Computational notebook: a minibinder against a bacterial acyl-CoA thioesterase

Target, a bacterial acyl-CoA thioesterase (possibly one domain of it): MGLRRLGAGPRTQLLAALQPMATPYRHTIRVRYGEVDKQGVVFNAHYMAYMDDALENWLLGIREVRAKLGWEMMLRRTTIDFLGSVTDGDLLDIDLAIRHWGRTSWSLGYRGSHEGRLIFSAEVLYVSVHAPEYTKMETPAEIRAYMGPETDLDGAPV

Starting binder, an 83-residue minibinder: SEREREQRAFRREARRELLAAASSMTASEAADGLEEVLETFKLMRKGADPERKVEVGIIVEELAYLRGLYERKRARVDAATGR

Predicted structure:
């Protein structure tokens, strides 16, 4: 079987020409009373929910595109570094951006901060799946264009 | 401001890249492709948060501008060929 070159159609060529902005997405939450322990700090497990909220808020912008494509995701792995603490009433700023693009897999970097102080850092690995069958799929170009290029949040100003 | 300068640079880059891609197409291919991509980005703008709306909005504006150019080009070609 010889090399087969798939000519990109006009839509695909135009999507590829668009440079996504490299600005990370930011979602801010207010820590709730019920999320803190007796010492007044957030129990570590709640940071998973904060990251889920941040991502789902980002993805609201493509809700109709997701539905049209049948695109969904499955979480494969989470790694979190706990670097500081927050208490009820504090505003936690969560920055997120693509850390790595694979063909069907992709990872997000997350960085949580409070008043410029780093609270947590994380990387979460996801796999793109097609909703009716939940089978792996290549990540659509529309999703890649929306979520943007690989961006390193480590060491960036808060 | 620096944000405004960044947005202007982003707009110019988007237009340049889209023109380059469209120049390799017939007027009909470019007009149709720009329409499809424009509709996708309009959906993205509709759902985006305020900051992302600005960024996606610049892309929508550039797509709409270029679609208009290539629609007019297609119309001139069609008139010249009796189509």
């Amino acid at each position: 079987m010889g090399l087969r070159r798939l000519g990109a159609g006009p839509r695909t060529q135009l999507l590829a020409a668009l440079q996504p902005m490299a600005t990370p997405y930011r979602h801010t939450i207010r820590v709730r009373y019920g999320e803190v322990d007796k010492q007044g700090v957030v129990f570590n497990a709640h940071y998973m929910a904060y990251m889920d909220d941040a991502l789902e808020n980002w993805l609201l912008g493509i809700r109709e595109v997701r539905a049209k494509l049948g695109w969904e995701m499955m979480l494969r792995r989470t790694t979190i570094d706990f670097l500081g603490s927050v208490t009820d009433g504090d505003l936690l700023d969560i920055d997120l951006a693509i850390r790595h693009w694979g063909r069907t897999s992709w990872s997000l970097g997350y960085r949580g901060s409070h008043e410029g102080r780093l609270i947590f850092s994380a990387e979460v690995l996801y796999v793109s799946v097609h909703a009716p069958e939940y089978t792996k799929m290549e990540t659509p170009a529309e999703i890649r264009a929306y979520m943007g290029p690989e961006t390193d949040l480590d060491g960036a100003p808060v | 401001s620096e944000r405004e300068r960044e947005q202007r640079a982003f707009r110019r880059e988007a237009r340049r890249e889209l023109l380059a891609a469209a120049s390799s197409m017939t007027a009909s291919e470019a007009a149709d492709g720009l329409e499809e991509v424009l509709e996708t980005f309009k959906l993205m703008r509709k759902g985006a948060d305020p900051e992302r709306k600005v960024e996606v909005g610049i892309i929508v504006e550039e797509l709409a501008y270029l679609r208009g150019l290539y629609e007019r080009k297609r119309a001139r070609v069609d008139a010249a060929t009796g189509r």

The structures and outcomes below were computed, not measured; they are likely, but nobody has verified them.

The site on the target was mostly helical. One helix supplied Pro10, Arg11, Gln13, Leu14, Leu15, Ala17, Leu18 and Met21, a largely nonpolar stripe with a positive charge near one end. A second ran from Leu60 to Lys68 and included Ile62, Glu64 and Val65, and a third added Glu142 and Tyr146. Arg4, Thr23 and Pro24 in loops and Tyr25 in a strand completed the site. The binder met it with three helices. Its Phe10, Leu18, Leu34, Phe41 and Met44 made nonpolar contacts, while its Glu36 lay against target Arg11 and its Lys46 formed a salt bridge with target Glu64.

1. The first candidate carried G33D/E36A, both in binder helix 2. Gly33 only grazed target Pro10, Arg11 and Leu14, while Glu36 rested against target Arg11. The modelled interaction got much weaker, and the starting design remained the running best. Neither new side chain could be placed reliably. A36 removed a negative charge beside a target arginine, which probably hurt, but Asp33 arrived at the same time and the two effects cannot be separated.

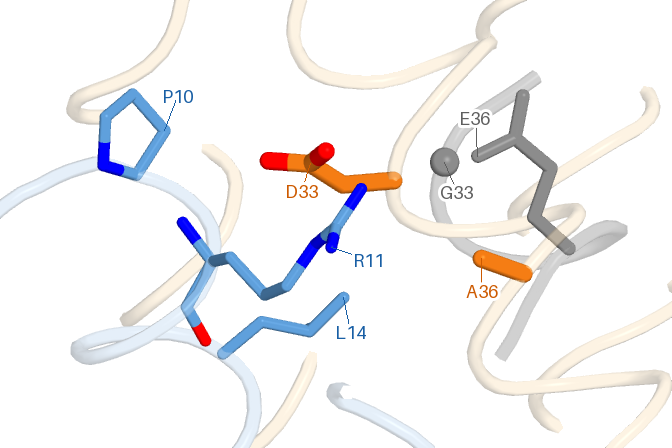
Close-up of G33D/E36A, with old side chains in gray, new ones in orange, and target Pro10, Arg11 and Leu14 in blue. Throughout, dashed lines are the polar contacts of just the one model drawn; the description keeps to bonds found in a majority of the models.

2. Next came E29R, near the start of binder helix 2, where Glu29 lay against target Pro10. This single mutation made the modelled interaction much weaker, so the running best was kept. The position of Arg29 was uncertain. A likely reason is charge: the mutation put a positive side chain in a region where the target already has Arg11, next to Pro10 in the chain.

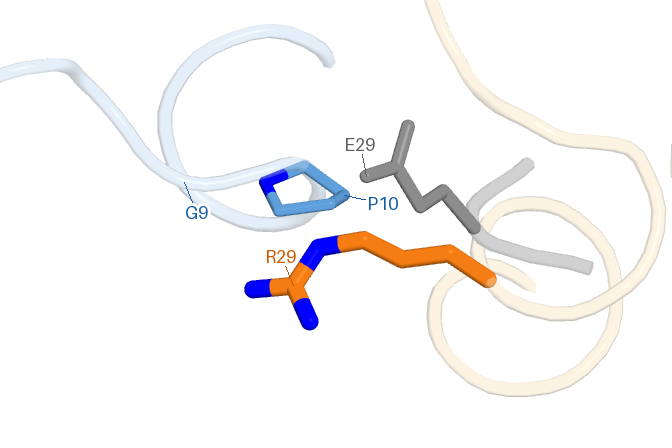
Close-up of E29R, the variant laid onto the earlier design's pose, with target Gly9 and Pro10 drawn.

3. This candidate combined A22L, late in binder helix 1, with V77D, near the end of helix 3. Ala22 made only a marginal approach to target Leu14, and Val77 had no lasting contact with the target. The modelled interaction got much stronger, and the pair was carried forward as the new running best. Leu22 now sat firmly against target Leu14, and binder Glu13 picked up a contact with target Met21 as Glu55 gave one up. Asp77 still touched nothing on the target. The larger nonpolar side chain at 22 offers a plausible reason, though the pair was never split, so the share owed to V77D is unknown.

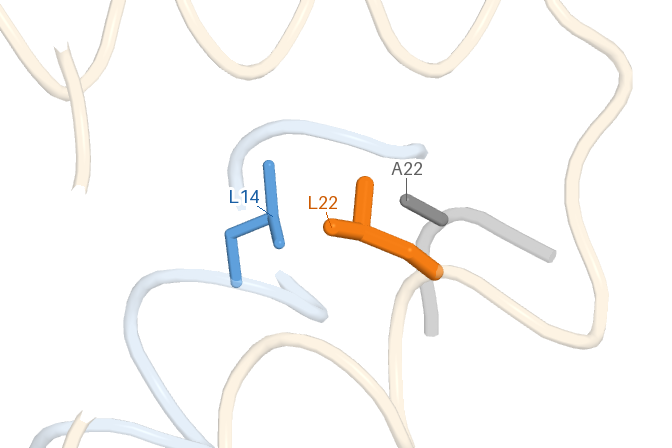
Close-up of A22L, with target Leu14 drawn.

4. V56T changed a residue in binder helix 3 that had no steady contact with the target. With it the modelled interaction got stronger, a plain gain though not as marked as the one before, and Thr56 joined the running best. The new side chain did not reach the target either. The contacts therefore do not explain the improvement.

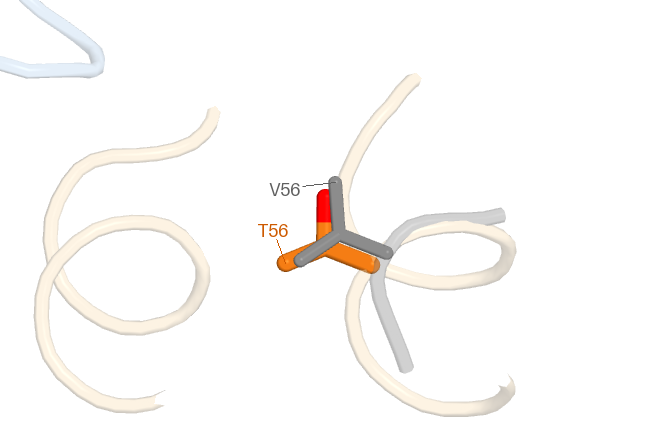
Close-up of V56T, where no target residue is close enough to be drawn.

5. M44A shortened a side chain in binder helix 2. Met44 had been in contact with target Ile62 and Tyr146. The modelled interaction became much weaker, and the running best stood. Ala44 still met Tyr146 but no longer reached Ile62. The lost nonpolar bulk probably accounts for the drop.

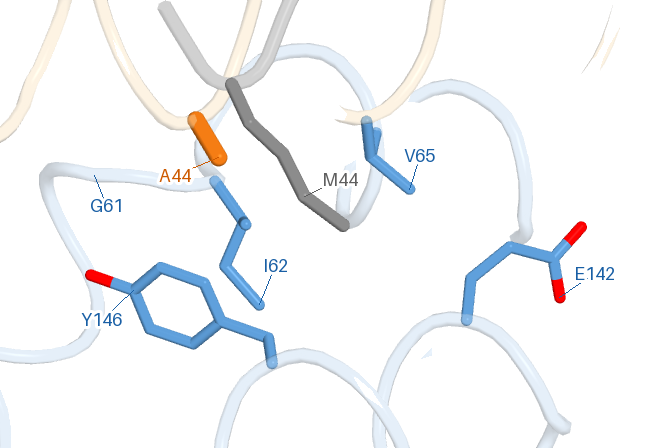
Close-up of M44A, with target Gly61, Ile62, Val65, Glu142 and Tyr146 drawn.

6. F41Y/M44I altered two contact residues of binder helix 2 together. Phe41 lay against target Leu18, and Met44 against target Ile62 and Tyr146. The modelled interaction was about as strong as before, so the running best was not replaced. Tyr41 and Ile44 kept the contacts of the residues they replaced, and binder Ala14 gained one with target Met21. The likely reason is similarity: one aromatic ring replaced another, and one sizeable nonpolar side chain replaced another.

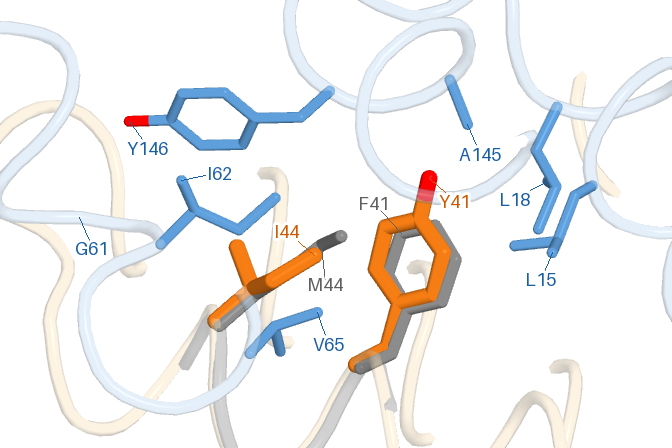
Close-up of F41Y/M44I, with target Leu15, Leu18, Gly61, Ile62, Val65, Ala145 and Tyr146 drawn.

7. M44R put a long, charged side chain at the same position, again in place of the Met44 that touched target Ile62 and Tyr146. A much weaker modelled interaction followed, and the mutation was not kept. Arg44 did find partners: its side chain hydrogen-bonded to the backbone of target Ala145 and Tyr146, and it also lay against Tyr146. Yet it lost Ile62, and neighboring contacts shifted, with binder Thr40 leaving target Glu142 and binder Leu43 and Lys46 leaving target Glu64. Polar bonds probably did not make up for a charge placed where a nonpolar side chain had been.

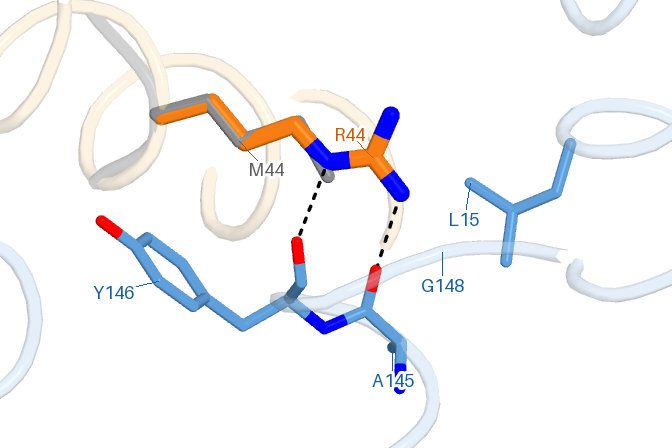
Close-up of M44R, the old binder laid onto the new pose, with target Leu15, Ala145, Tyr146 and Gly148 drawn.

8. K42R/R45Y changed two residues of binder helix 2, neither of which held a steady contact with the target. The modelled interaction stayed about level, and the running best was retained. Arg42 and Tyr45 also made no steady contact. Elsewhere, binder Glu39 formed a salt bridge with target Lys68, and binder Thr40 moved against target Val65, but these additions brought no predicted gain.

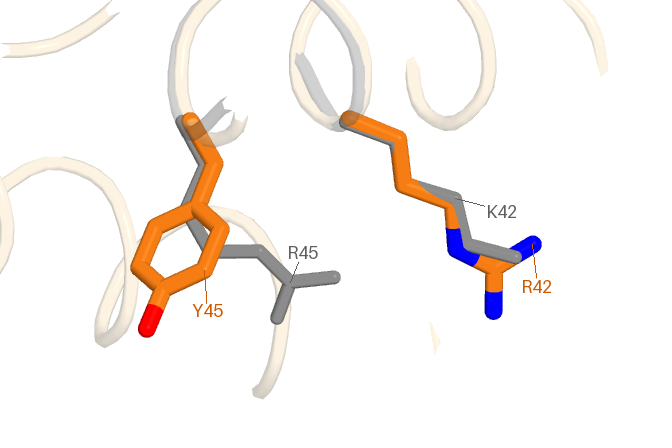
Close-up of K42R/R45Y, where no target residue is close enough to be drawn.

9. L18M fell in the middle of binder helix 1, where binder Leu18 rested on target Leu18. The predicted strength hardly moved, leaving the running best in place. Met18 touched target Leu14 as well as Leu18, and binder Ala14 reached target Met21. Both side chains are nonpolar and similar in size, which probably explains the even result.

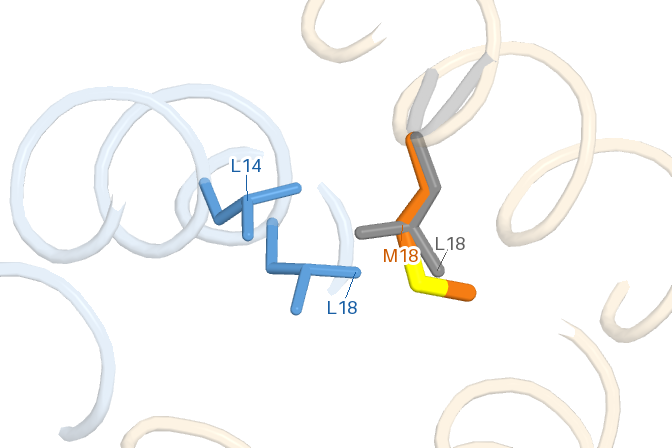
Close-up of L18M, with target Leu14 and Leu18 drawn.

10. E17N lay one residue earlier in the same helix. Glu17 formed a salt bridge with target Arg4 and sat against target Ala17. Little changed in the modelled interaction, and Glu17 stayed in the running best. The Asn17 side chain hydrogen-bonded to the backbone of target Ala17 and kept its contact with that residue, while binder Ser24 gained a hydrogen bond to target Gln13. These new polar contacts may have offset the lost salt bridge.

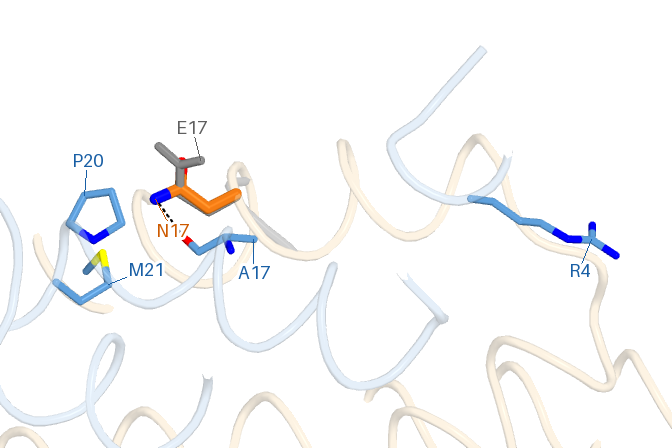
Close-up of E17N, with target Arg4, Ala17, Pro20 and Met21 drawn.

11. L18K/D49A paired a helix 1 residue with one in the loop between binder helices 2 and 3. Leu18 packed against target Leu18, and Asp49 came only loosely near target Tyr25. The modelled interaction got much weaker, and the candidate was dropped. Neither Lys18 nor Ala49 settled into a dependable position. A charged side chain facing a leucine is the likelier cause, but the two mutations were not tested apart.

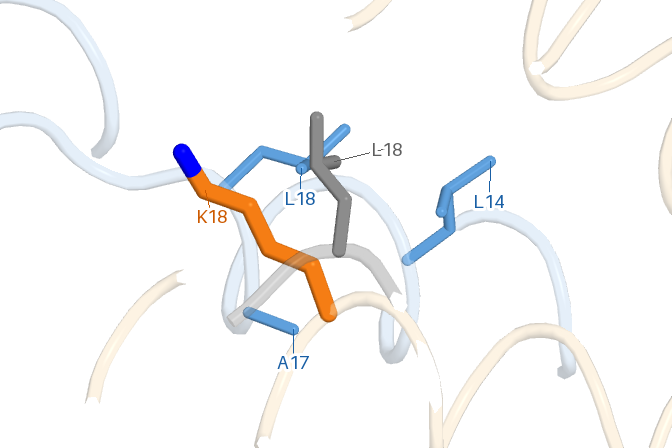
Close-up of L18K, with target Leu14, Ala17 and Leu18 drawn.

12. L22M/L34Q changed two binder leucines, in helices 1 and 2, that both touched target Leu14. The modelled interaction again became much weaker, and the running best held. Met22 and Gln34 each still met Leu14, but binder Arg52 lost its hydrogen bond to target Thr23. Gln34 put a polar side chain against a nonpolar one, a probable contributor, though Met22 cannot be cleared.

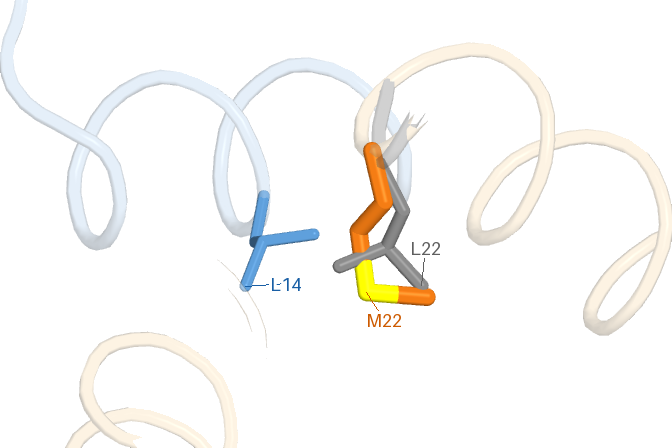
Close-up of L22M, with target Leu14 drawn.

13. F10L/L34S joined a mutation early in binder helix 1 with another at position 34. Phe10 lay against target Met21, and Leu34 against target Leu14. Prediction put this candidate far below the running best, which did not change. Neither new side chain had a trustworthy placement. Both were smaller than the originals, and Ser34 was also polar, so lost nonpolar contact is a reasonable explanation; which mutation mattered more is unknown.

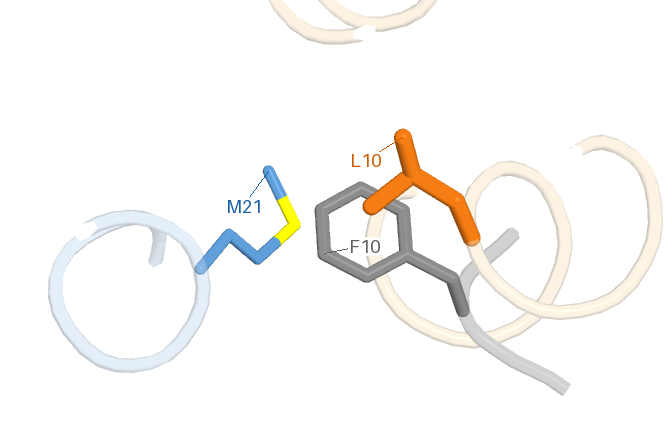
Close-up of F10L, with target Met21 drawn.

14. E29M returned to the position facing target Pro10, where the running best still had Glu29. The modelled interaction was essentially unchanged, and Glu29 was kept. Met29 held the same contact with Pro10. An uncharged, nonpolar side chain probably suits a proline well enough to do without the carboxylate.

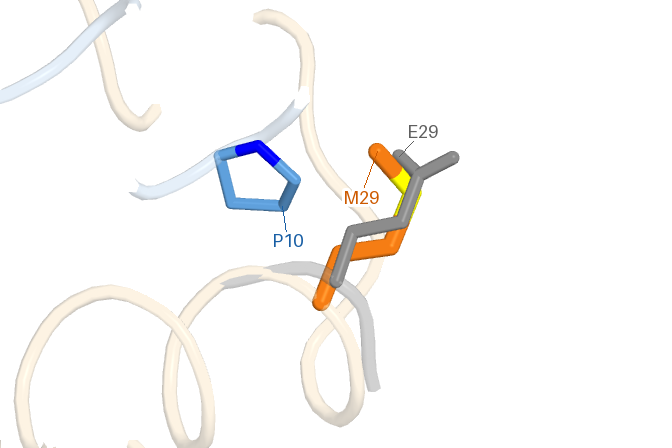
Close-up of E29M, with target Pro10 drawn.

15. G47T added a side chain near the end of binder helix 2, where Gly47 had only skimmed target Leu60, Gly61 and Arg63. The modelled interaction came out about equal, and the mutation was not adopted. The Thr47 side chain hydrogen-bonded to the backbone of target Gly61 and lay against Gly61, Arg63 and Glu64. The contacts do not show why these additions brought no gain.

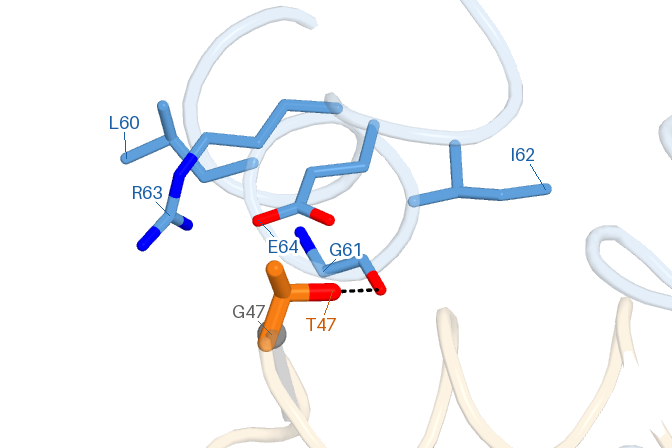
Close-up of G47T, with target Leu60, Gly61, Ile62, Arg63 and Glu64 drawn.

16. E17Y/M44Y placed tyrosines in binder helices 1 and 2. Glu17 had its salt bridge with target Arg4 and its contact with target Ala17; Met44 touched target Ile62 and Tyr146. The modelled interaction remained about the same, and the running best stood. Tyr17 covered target Ala17, Pro20 and Met21. Tyr44 met target Ile62, Val65 and Tyr146, and its side chain hydrogen-bonded to the backbone of Glu142. Binder Ala14 also touched target Met21. Broad aromatic contact probably compensated for what was lost, without adding to the total.

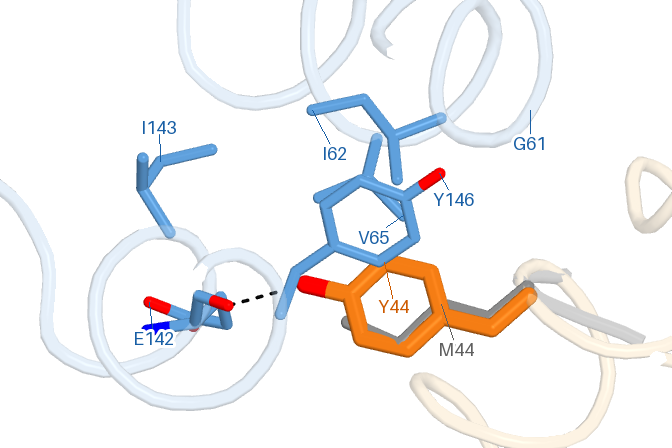
Close-up of M44Y, with target Gly61, Ile62, Val65, Glu142, Ile143 and Tyr146 drawn.

The overall best was therefore the running best set by V56T, which carried A22L, V77D and V56T. Its modelled interaction was much stronger than that of the starting design.

Final binder: SEREREQRAFRREARRELLAALSSMTASEAADGLEEVLETFKLMRKGADPERKVETGIIVEELAYLRGLYERKRARDDAATGR

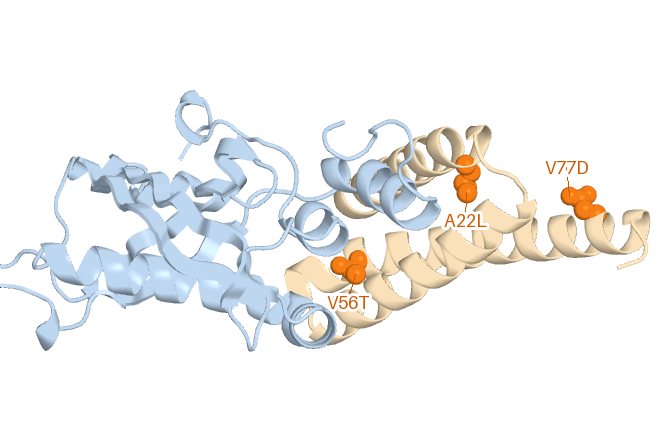
The whole final complex, with the target in pale blue, the binder in pale orange, and the side chains that differ from the start as orange spheres.

What this target wants from a binder, as far as the predictions go, is a nonpolar face along its Pro10 to Met21 helix, continued toward Ile62 and Tyr146. Binder position 44 gave the clearest lesson: methionine was favored over alanine and arginine, while isoleucine and tyrosine held level in paired candidates. It needs nonpolar or aromatic bulk, not a small or charged side chain. Position 18 accepted leucine or methionine against target Leu18; lysine looked unsuitable, though it was tested only alongside D49A.

Against target Leu14, the predictions favor leucine at binder positions 22 and 34. The support is indirect, because A22L came with V77D, and both polar replacements at 34 came with other mutations. Phe10, against target Met21, is best kept for the same cautious reason. At position 41, either aromatic residue appeared to serve.

Charge matters near target Arg11. Position 29 tolerated glutamate or methionine but not arginine, and Glu36, which forms a salt bridge with Arg11 in the final model, is worth keeping, although its loss was tested only together with G33D. Position 17 was more forgiving, since asparagine matched glutamate, as did tyrosine in a paired candidate. Lys46 with target Glu64 and Arg52 with target Thr23 completed the polar contacts but were never varied themselves.

Finally, extra contacts were no guarantee of a stronger prediction, as G47T showed, and V56T helped without touching the target at all. The predictions favor protecting the nonpolar core first, keeping positive charge away from Arg11, and judging added polar contacts by their overall effect.